The target is UPF0311 protein E6G85_21560, from Alphaproteobacteria.

Target sequence: MAVRPRAAQCGPTETMNQVRKTASSDTPMPEIKTEFLFTLALELEVSNLGNMPYGTRRVGRFVAGSFDGPKVKGMVLPGGACWMLLRSDDVLEIEARITLETDDKQQIHMSWKAFRHGPKEVIDRLNRSEIVDAETYYFRATPYFETSSGKYSWMNRICSIATGSRTAGKRTFDVFQVL

Starting minibinder sequence: KLIFHSLDLKVSPDAEKVIEQLKKAVKDMGLDVNFANSDEELVKEVKLALKQGNYPVFIRLKYPNGEPAGTLSVRFFKEDGKHIARIIGIRLND

Predicted structure:
Amino acid sequence: MAVRPRAAQCGPTETMNQVRKTASSDTPMPEIKTEFLFTLALELEVSNLGNMPYGTRRVGRFVAGSFDGPKVKGMVLPGGACWMLLRSDDVLEIEARITLETDDKQQIHMSWKAFRHGPKEVIDRLNRSEIVDAETYYFRATPYFETSSGKYSWMNRICSIATGSRTAGKRTFDVFQVL
Amino acid sequence: KLIFHSLDLKVSPDAEKVIEQLKKAVKDMGLDVNFANSDEELVKEVKLALKQGNYPVFIRLKYPNGEPAGTLSVRFFKEDGKHIARIIGIRLND
């Protein structure tokens, strides 16, 4: 017997979770707070490897990049790349790794996983290298940092999120620390 | 390898004047380099950057002898109705 999924049978299960917010004082629902870290800008060249049994593979080699933020800024070192898989459900999965060099000559490894998807007509415009409003599609990443720098060691201990934007041959990410 | 010199330029809305402002800024840093991208390519890129806001431009540099020198990184954005070109820095080739 097939069991069909029920995505929105009665909306969110807000009734019981609402009650759990009421400790001895009326504690509001916690919010995820964020702080802007930097804007990452990348230029890349794409190799399209074609259709695999599990999706379409592309590899992006990062040929230039910079990052600019109030606590950390600098340039992207050569040799980084991203691995893109276009799934059968039209989600673009991205894994990427780069090395950052700060303006005071410290090195920070940055990696991320990302998803990009949106309405077909929007994605088709992106694929034609048209300029598309980033608010019309989904492009989000979860960066991870590591460094042996004492000054930037706080980056070893944070979770991050980023919003992405695509233009022809370029990617921009606004990166935020989760507080 | 990295010559970092964060500098905000209030730039013209005219792409050709922006390119001249960027060339002057690089010269004022004391670097003996020229832009390797053609002016036609740069005009197209700068026009997009001025229109979009929050837009990166990567300009290839060459030495006077023609050898590749590195890359200039610029981020364009708007602030208080004005166009800003933020020079992030220059990465010279090894």

Every structure here is computed rather than measured, and every statement about binding is a prediction drawn from a modeled interface.

Consider G89M in the first round. Relative to the baseline, the best design so far, predicted affinity falls sharply. Gly89, on the binder's fifth strand, only grazes the target's Met75, and with methionine there the complex cannot be modeled with confidence. The site may have little room for a side chain. The starting design remains the baseline.

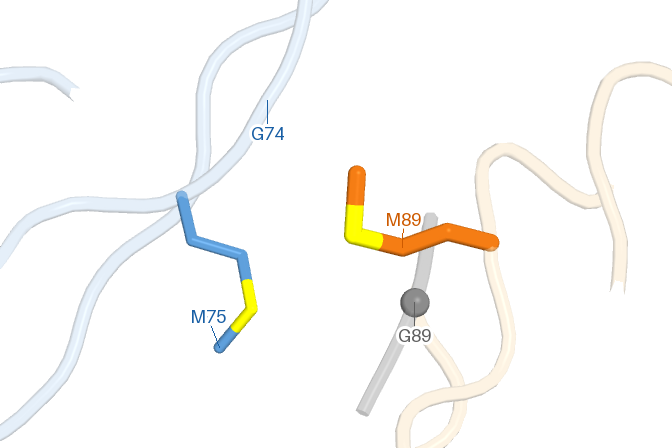
G89M near the target's Gly74 and Met75, with the old side chain in gray, the new one in orange and target residues in blue. These views use one predicted model apiece and draw its polar contacts as dashes; some don't hold up in repeat predictions, and the text doesn't count them.

The next round combines K1R, S6A, N54Y and R86E, and the effect is to reduce predicted binding greatly. Binder positions 1 and 6 make no steady contact before or after, and position 54 stays marginal beside the target's Thr39. Glu86, however, gives up the salt bridge from Arg86 to the target's Asp68. The binder shifts, losing backbone hydrogen bonds to the target's Lys105 and Lys170. The charge reversal is a plausible cause, though it is not tested alone.

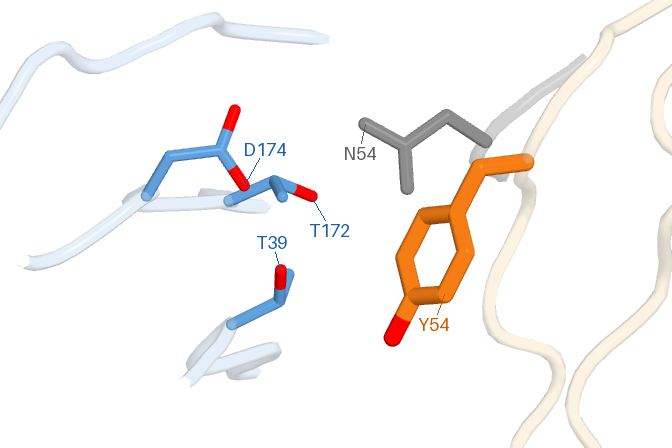
N54Y beside the target's Thr39, Thr172 and Asp174.

For R86I alone, the predicted verdict is a large loss. Isoleucine cannot reproduce the salt bridge between this fifth-strand position and the target's Asp68, and no reliable pose emerges. The charge pair probably helps anchor the binder.

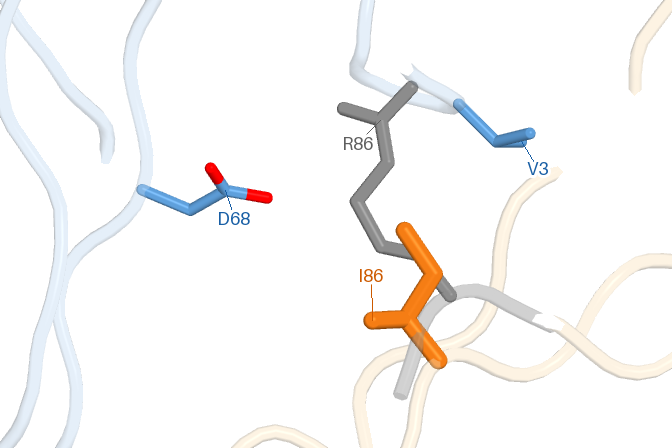
R86I with the target's Val3 and Asp68.

Now consider L2F, Y55Q, I88Q and R91V together. Predicted affinity is much lower than the baseline's. The binder's Leu2 packs against the target's Met75 and Glu101 and makes a backbone hydrogen bond to Lys105, whereas Phe2 holds no steady contact. Gln55 and Gln88 only brush the target's Thr167 and Ser66, where their predecessors pack, and Val91 leaves its Pro78. The shifted binder gains a salt bridge to the target's Glu101 but loses those to Glu43 and Asp68. No single replacement can be blamed.

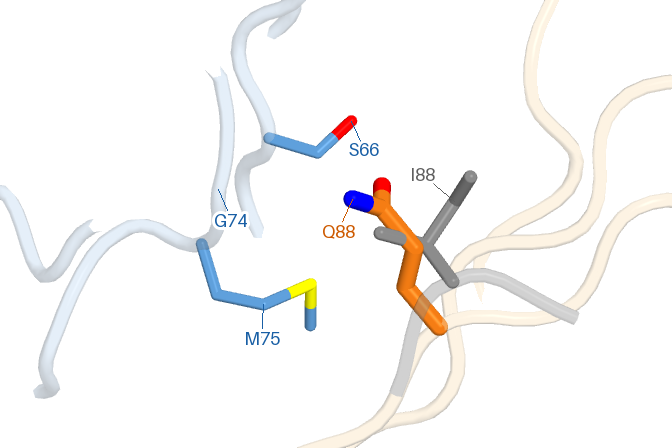
I88Q near the target's Ser66, Gly74 and Met75, with the old binder laid onto the new pose.

What I88S and R91V do is weaken predicted binding. The binder's Ile88 lies against the target's Ser66 and Asp68, while serine offers only a hydrogen bond to Ser66. Val91 packs against the target's Met75 instead of Pro78, and the binder's Ser73 loses Met75. The new hydrogen bond apparently does not repay the lost packing, and the baseline stands.

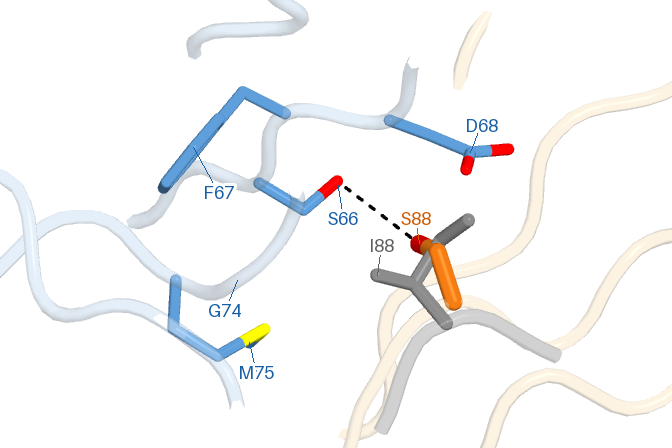
I88S among the target's Ser66, Phe67, Asp68, Gly74 and Met75.

For R75K, the predicted verdict is a gain. On the binder's fourth strand, lysine keeps arginine's salt bridge to the target's Asp68 but drops its packing against Thr39. The binder's Ser73 also acquires a hydrogen bond to the target's Ser66. The slimmer cation may let this strand settle more closely. R75K enters the baseline.

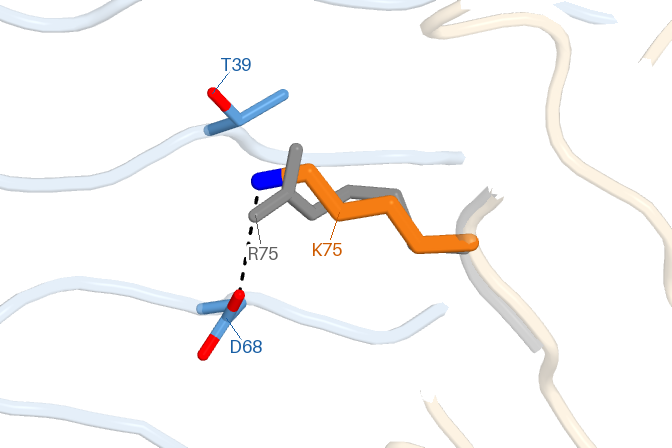
R75K with the target's Thr39 and Asp68, with the old binder laid onto the new pose.

Take next L48F, Q52E, R86K and R91Y, which together lower predicted affinity sharply. On the binder's second helix, Phe48 gains packing against the target's Ile131 as Glu52 loses it. Lys86 preserves the salt bridge to the target's Asp68. In this baseline, Arg91 touches the target's Met75 and Pro78 and pairs with Glu101; tyrosine lies against Leu77 and Pro78 but cannot form that charge pair. This may contribute, although contacts from the binder's Phe4 and Pro56 disappear too.

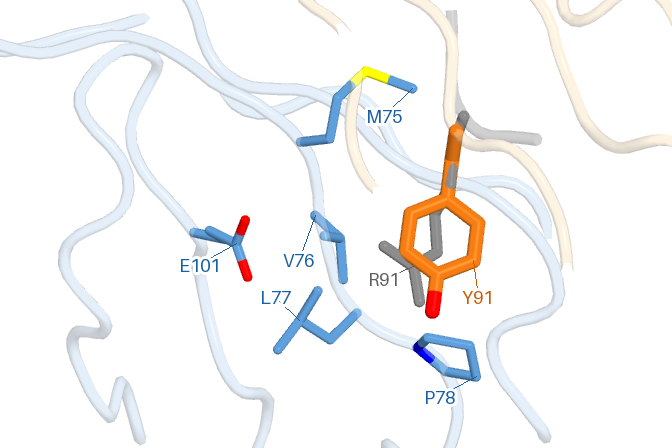
R91Y near the target's Met75, Val76, Leu77, Pro78 and Glu101.

The effect of I88Y is to cut predicted binding severely. The binder's Ile88 fits against the target's Ser66 and Asp68, but the tyrosine variant has no dependable pose. An aromatic ring is probably too bulky here. Together with the earlier glutamine and serine variants, this suggests a preference for a compact hydrophobic side chain.

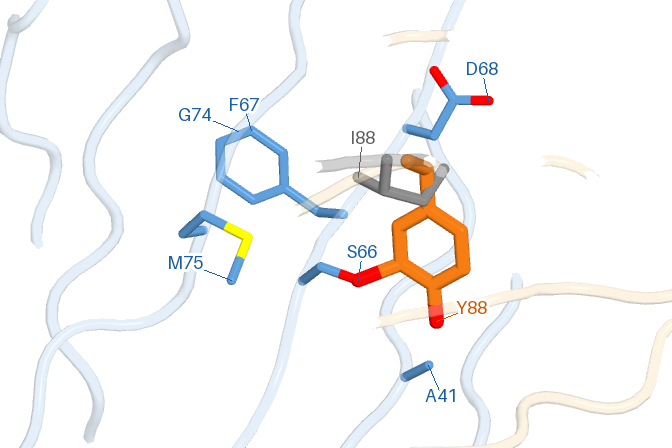
I88Y with nearby target residues, including Ser66, Asp68, Gly74 and Met75.

For L2Y, Q52N, P56F and T71I, the predicted verdict is an improvement. Tyr2, on the binder's first strand, keeps leucine's contacts and adds the target's Gly74 and Asp103. On the third strand, Phe56 retains the backbone hydrogen bond to the target's Lys170 and the packing against Ala41, while trading packing on Lys170 and Thr172 for Thr39 and Asp68. Ile71 rests on the target's Ala64, which threonine only skims, and Asn52 lets go of Ile131. Broader coverage of the target's strands may explain the result, though the credit cannot be divided. All four replacements join the baseline.

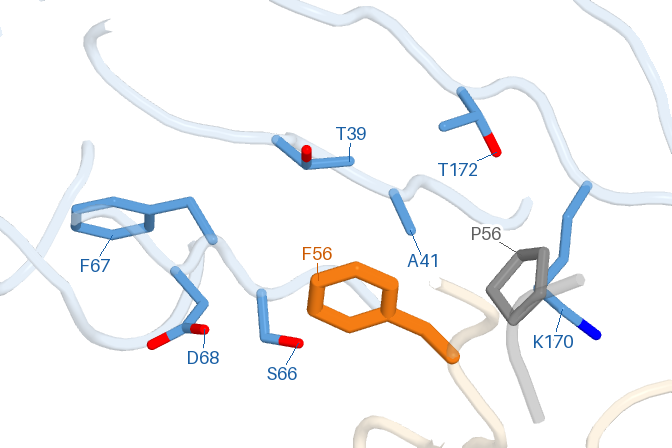
P56F among target residues including Thr39, Ala41, Asp68 and Lys170.

Consider G89R. Predicted affinity drops far below the baseline's. Where glycine hardly meets the target, arginine packs against its Met75, pairs with Glu101 and hydrogen-bonds to the backbone of Thr102. Yet the binder's Phe58 loses the target's Leu42, and Ile71 loses Ala64. As with methionine, a long side chain here may disturb the fit, however attractive its own contacts look.

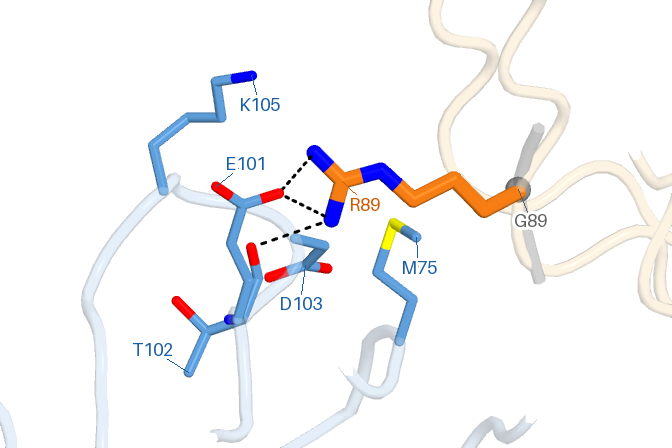
G89R near the target's Met75, Glu101, Thr102, Asp103 and Lys105.

Together, E45D, I71R, I88Y and G89E greatly reduce predicted binding. No trustworthy pose remains, so the new contacts cannot be read. In the baseline, the binder's Glu45 pairs with the target's Lys170 and Ile71 covers its Ala64, roles that a shorter acid and a large cation might fill poorly. The set also repeats I88Y and enlarges position 89, either of which could suffice.

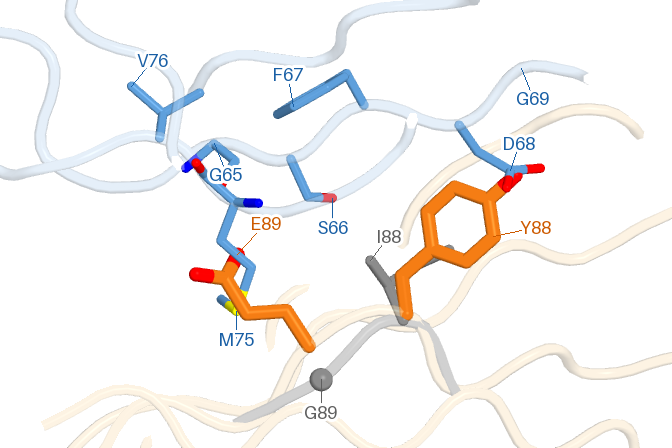
I88Y and G89E near target residues including Ser66, Asp68 and Met75, with the variant laid onto the earlier design's pose.

For F4L, N54S, F58L and R91E, the predicted verdict is a heavy loss. Again the binder cannot be placed with confidence. Its Phe58 normally spans the target's Ala41, Glu43, Ala64 and Gly65, an area leucine may not cover, and Glu91 puts an acid where arginine pairs with the target's Glu101. Both are more obvious suspects than shrinking the binder's peripheral Phe4 or Asn54, but neither is isolated.

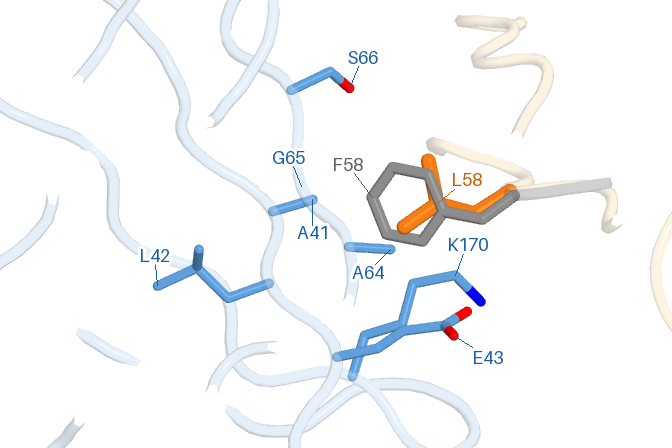
F58L among target residues including Ala41, Glu43, Ala64 and Gly65.

With I90L, predicted affinity is neither appreciably raised nor lowered. The binder's Ile90 has only a glancing contact with the target's Met75, and leucine has no steady one, so little seems to be at stake. The baseline keeps isoleucine.

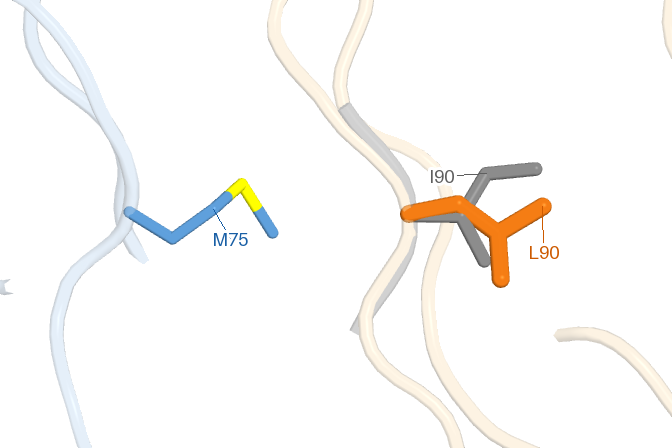
I90L beside the target's Met75.

What L48W and R86P do is reduce predicted binding. The binder's Trp48 reaches the target's Ile131, but Pro86 gives up the salt bridge to Asp68, and proline generally suits a strand poorly. The binder's Glu45 also comes close to the like-charged Glu43 of the target. These costs seem to outweigh the added packing and new hydrogen bonds to the target's Lys73 and Lys170, so neither replacement is kept.

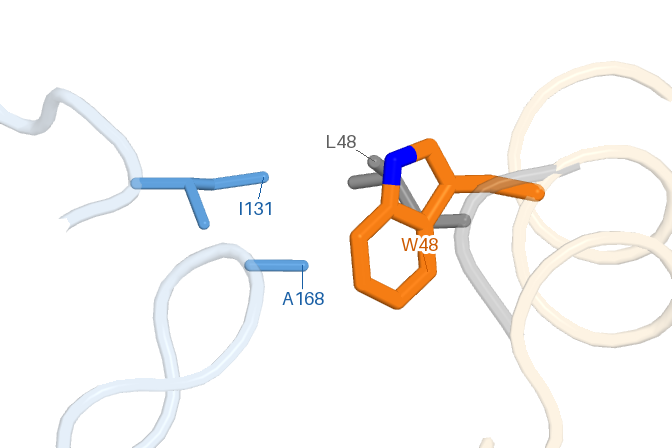
L48W near the target's Ile131 and Ala168.

For F56I and K75I, the predicted verdict is a steep loss. The binder's Ile56 keeps its backbone hydrogen bond and its packing against the target's Thr39 and Ala41, but no longer reaches Asp68. Ile75 touches that aspartate without balancing its charge. Leaving an acid beside a hydrocarbon, with one partner fewer, is probably costly despite new hydrogen bonds from the binder's Asn54 and Tyr55.

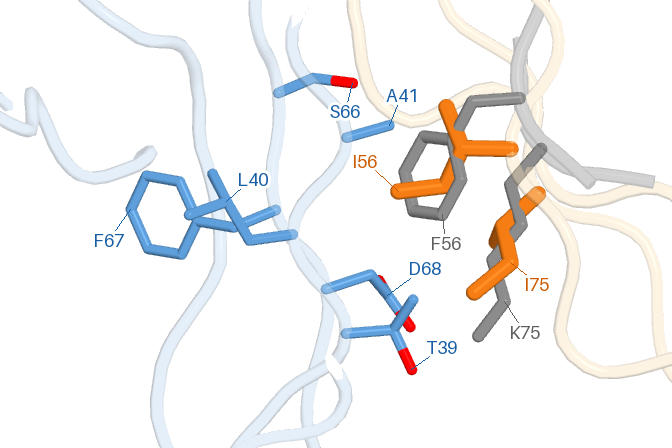
F56I and K75I near target residues including Thr39, Ala41 and Asp68.

Consider K1S with F4A. Relative to the baseline, predicted affinity is raised. Binder position 1 makes no steady contact in either form. In the nearby loop, Ala4 keeps phenylalanine's contact with the target's Asp103 but leaves Lys73, which now hydrogen-bonds to the binder's Ser6. The binder's Asn54 also gains a hydrogen bond to the target's Asp174. Removing the ring may let the loop fit better, though K1S could contribute. Both replacements are carried forward.

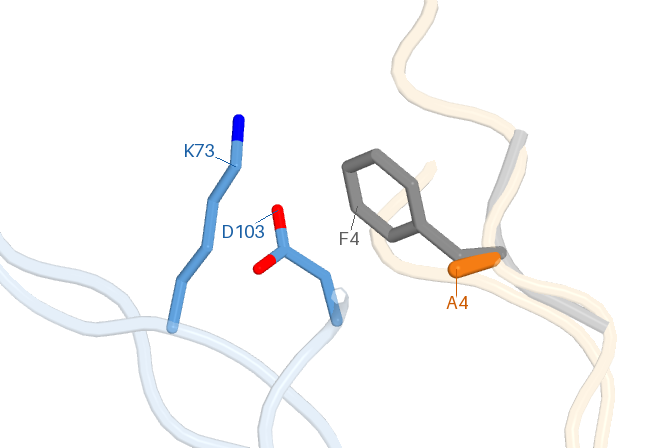
F4A beside the target's Lys73 and Asp103.

This design is the best overall. It carries K1S, L2Y, F4A, Q52N, P56F, T71I and R75K, has a confidently modeled interface, and is predicted to bind far better than the starting design.

Final sequence: SYIAHSLDLKVSPDAEKVIEQLKKAVKDMGLDVNFANSDEELVKEVKLALKNGNYFVFIRLKYPNGEPAGILSVKFFKEDGKHIARIIGIRLND

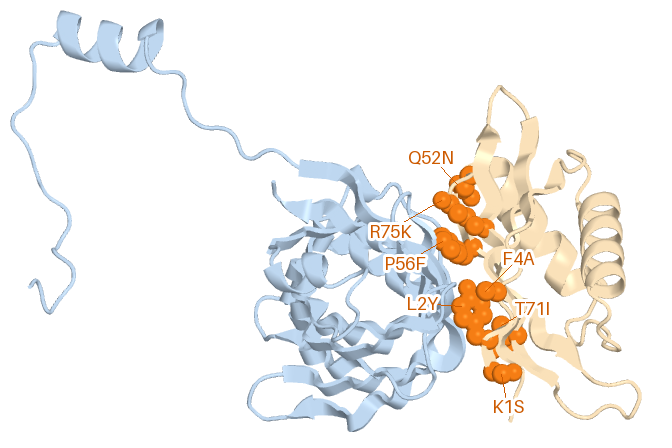
The whole final complex, with the target in pale blue, the binder in pale orange and the side chains that differ from the start as orange spheres.

The predictions favor a binder that covers the target's exposed strands with hydrophobic side chains and meets their charges with opposite ones. The binder's Phe56 and Phe58 cover the surface around the target's Ala41, Ile71 rests on Ala64, and the compact Ile88 sits by Asp68 and Gly74. Tyr2 lies over the target's Met75 and Glu101, and the backbones at binder positions 2 and 56 hydrogen-bond to its Lys105 and Lys170. The target's Asp68 is best served by positive side chains at both binder positions 75 and 86, lysine and arginine respectively. The binder's Arg60, Arg91 and Glu45 pair with the target's Glu43, Glu101 and Lys170, while a small residue suffices at binder position 4.

The predictions disfavor removing the cations around the target's Asp68, placing an aromatic ring at binder position 88, and putting a long side chain in place of the binder's Gly89. Several of the other preferences rest on grouped replacements or on contacts alone, and are correspondingly less certain.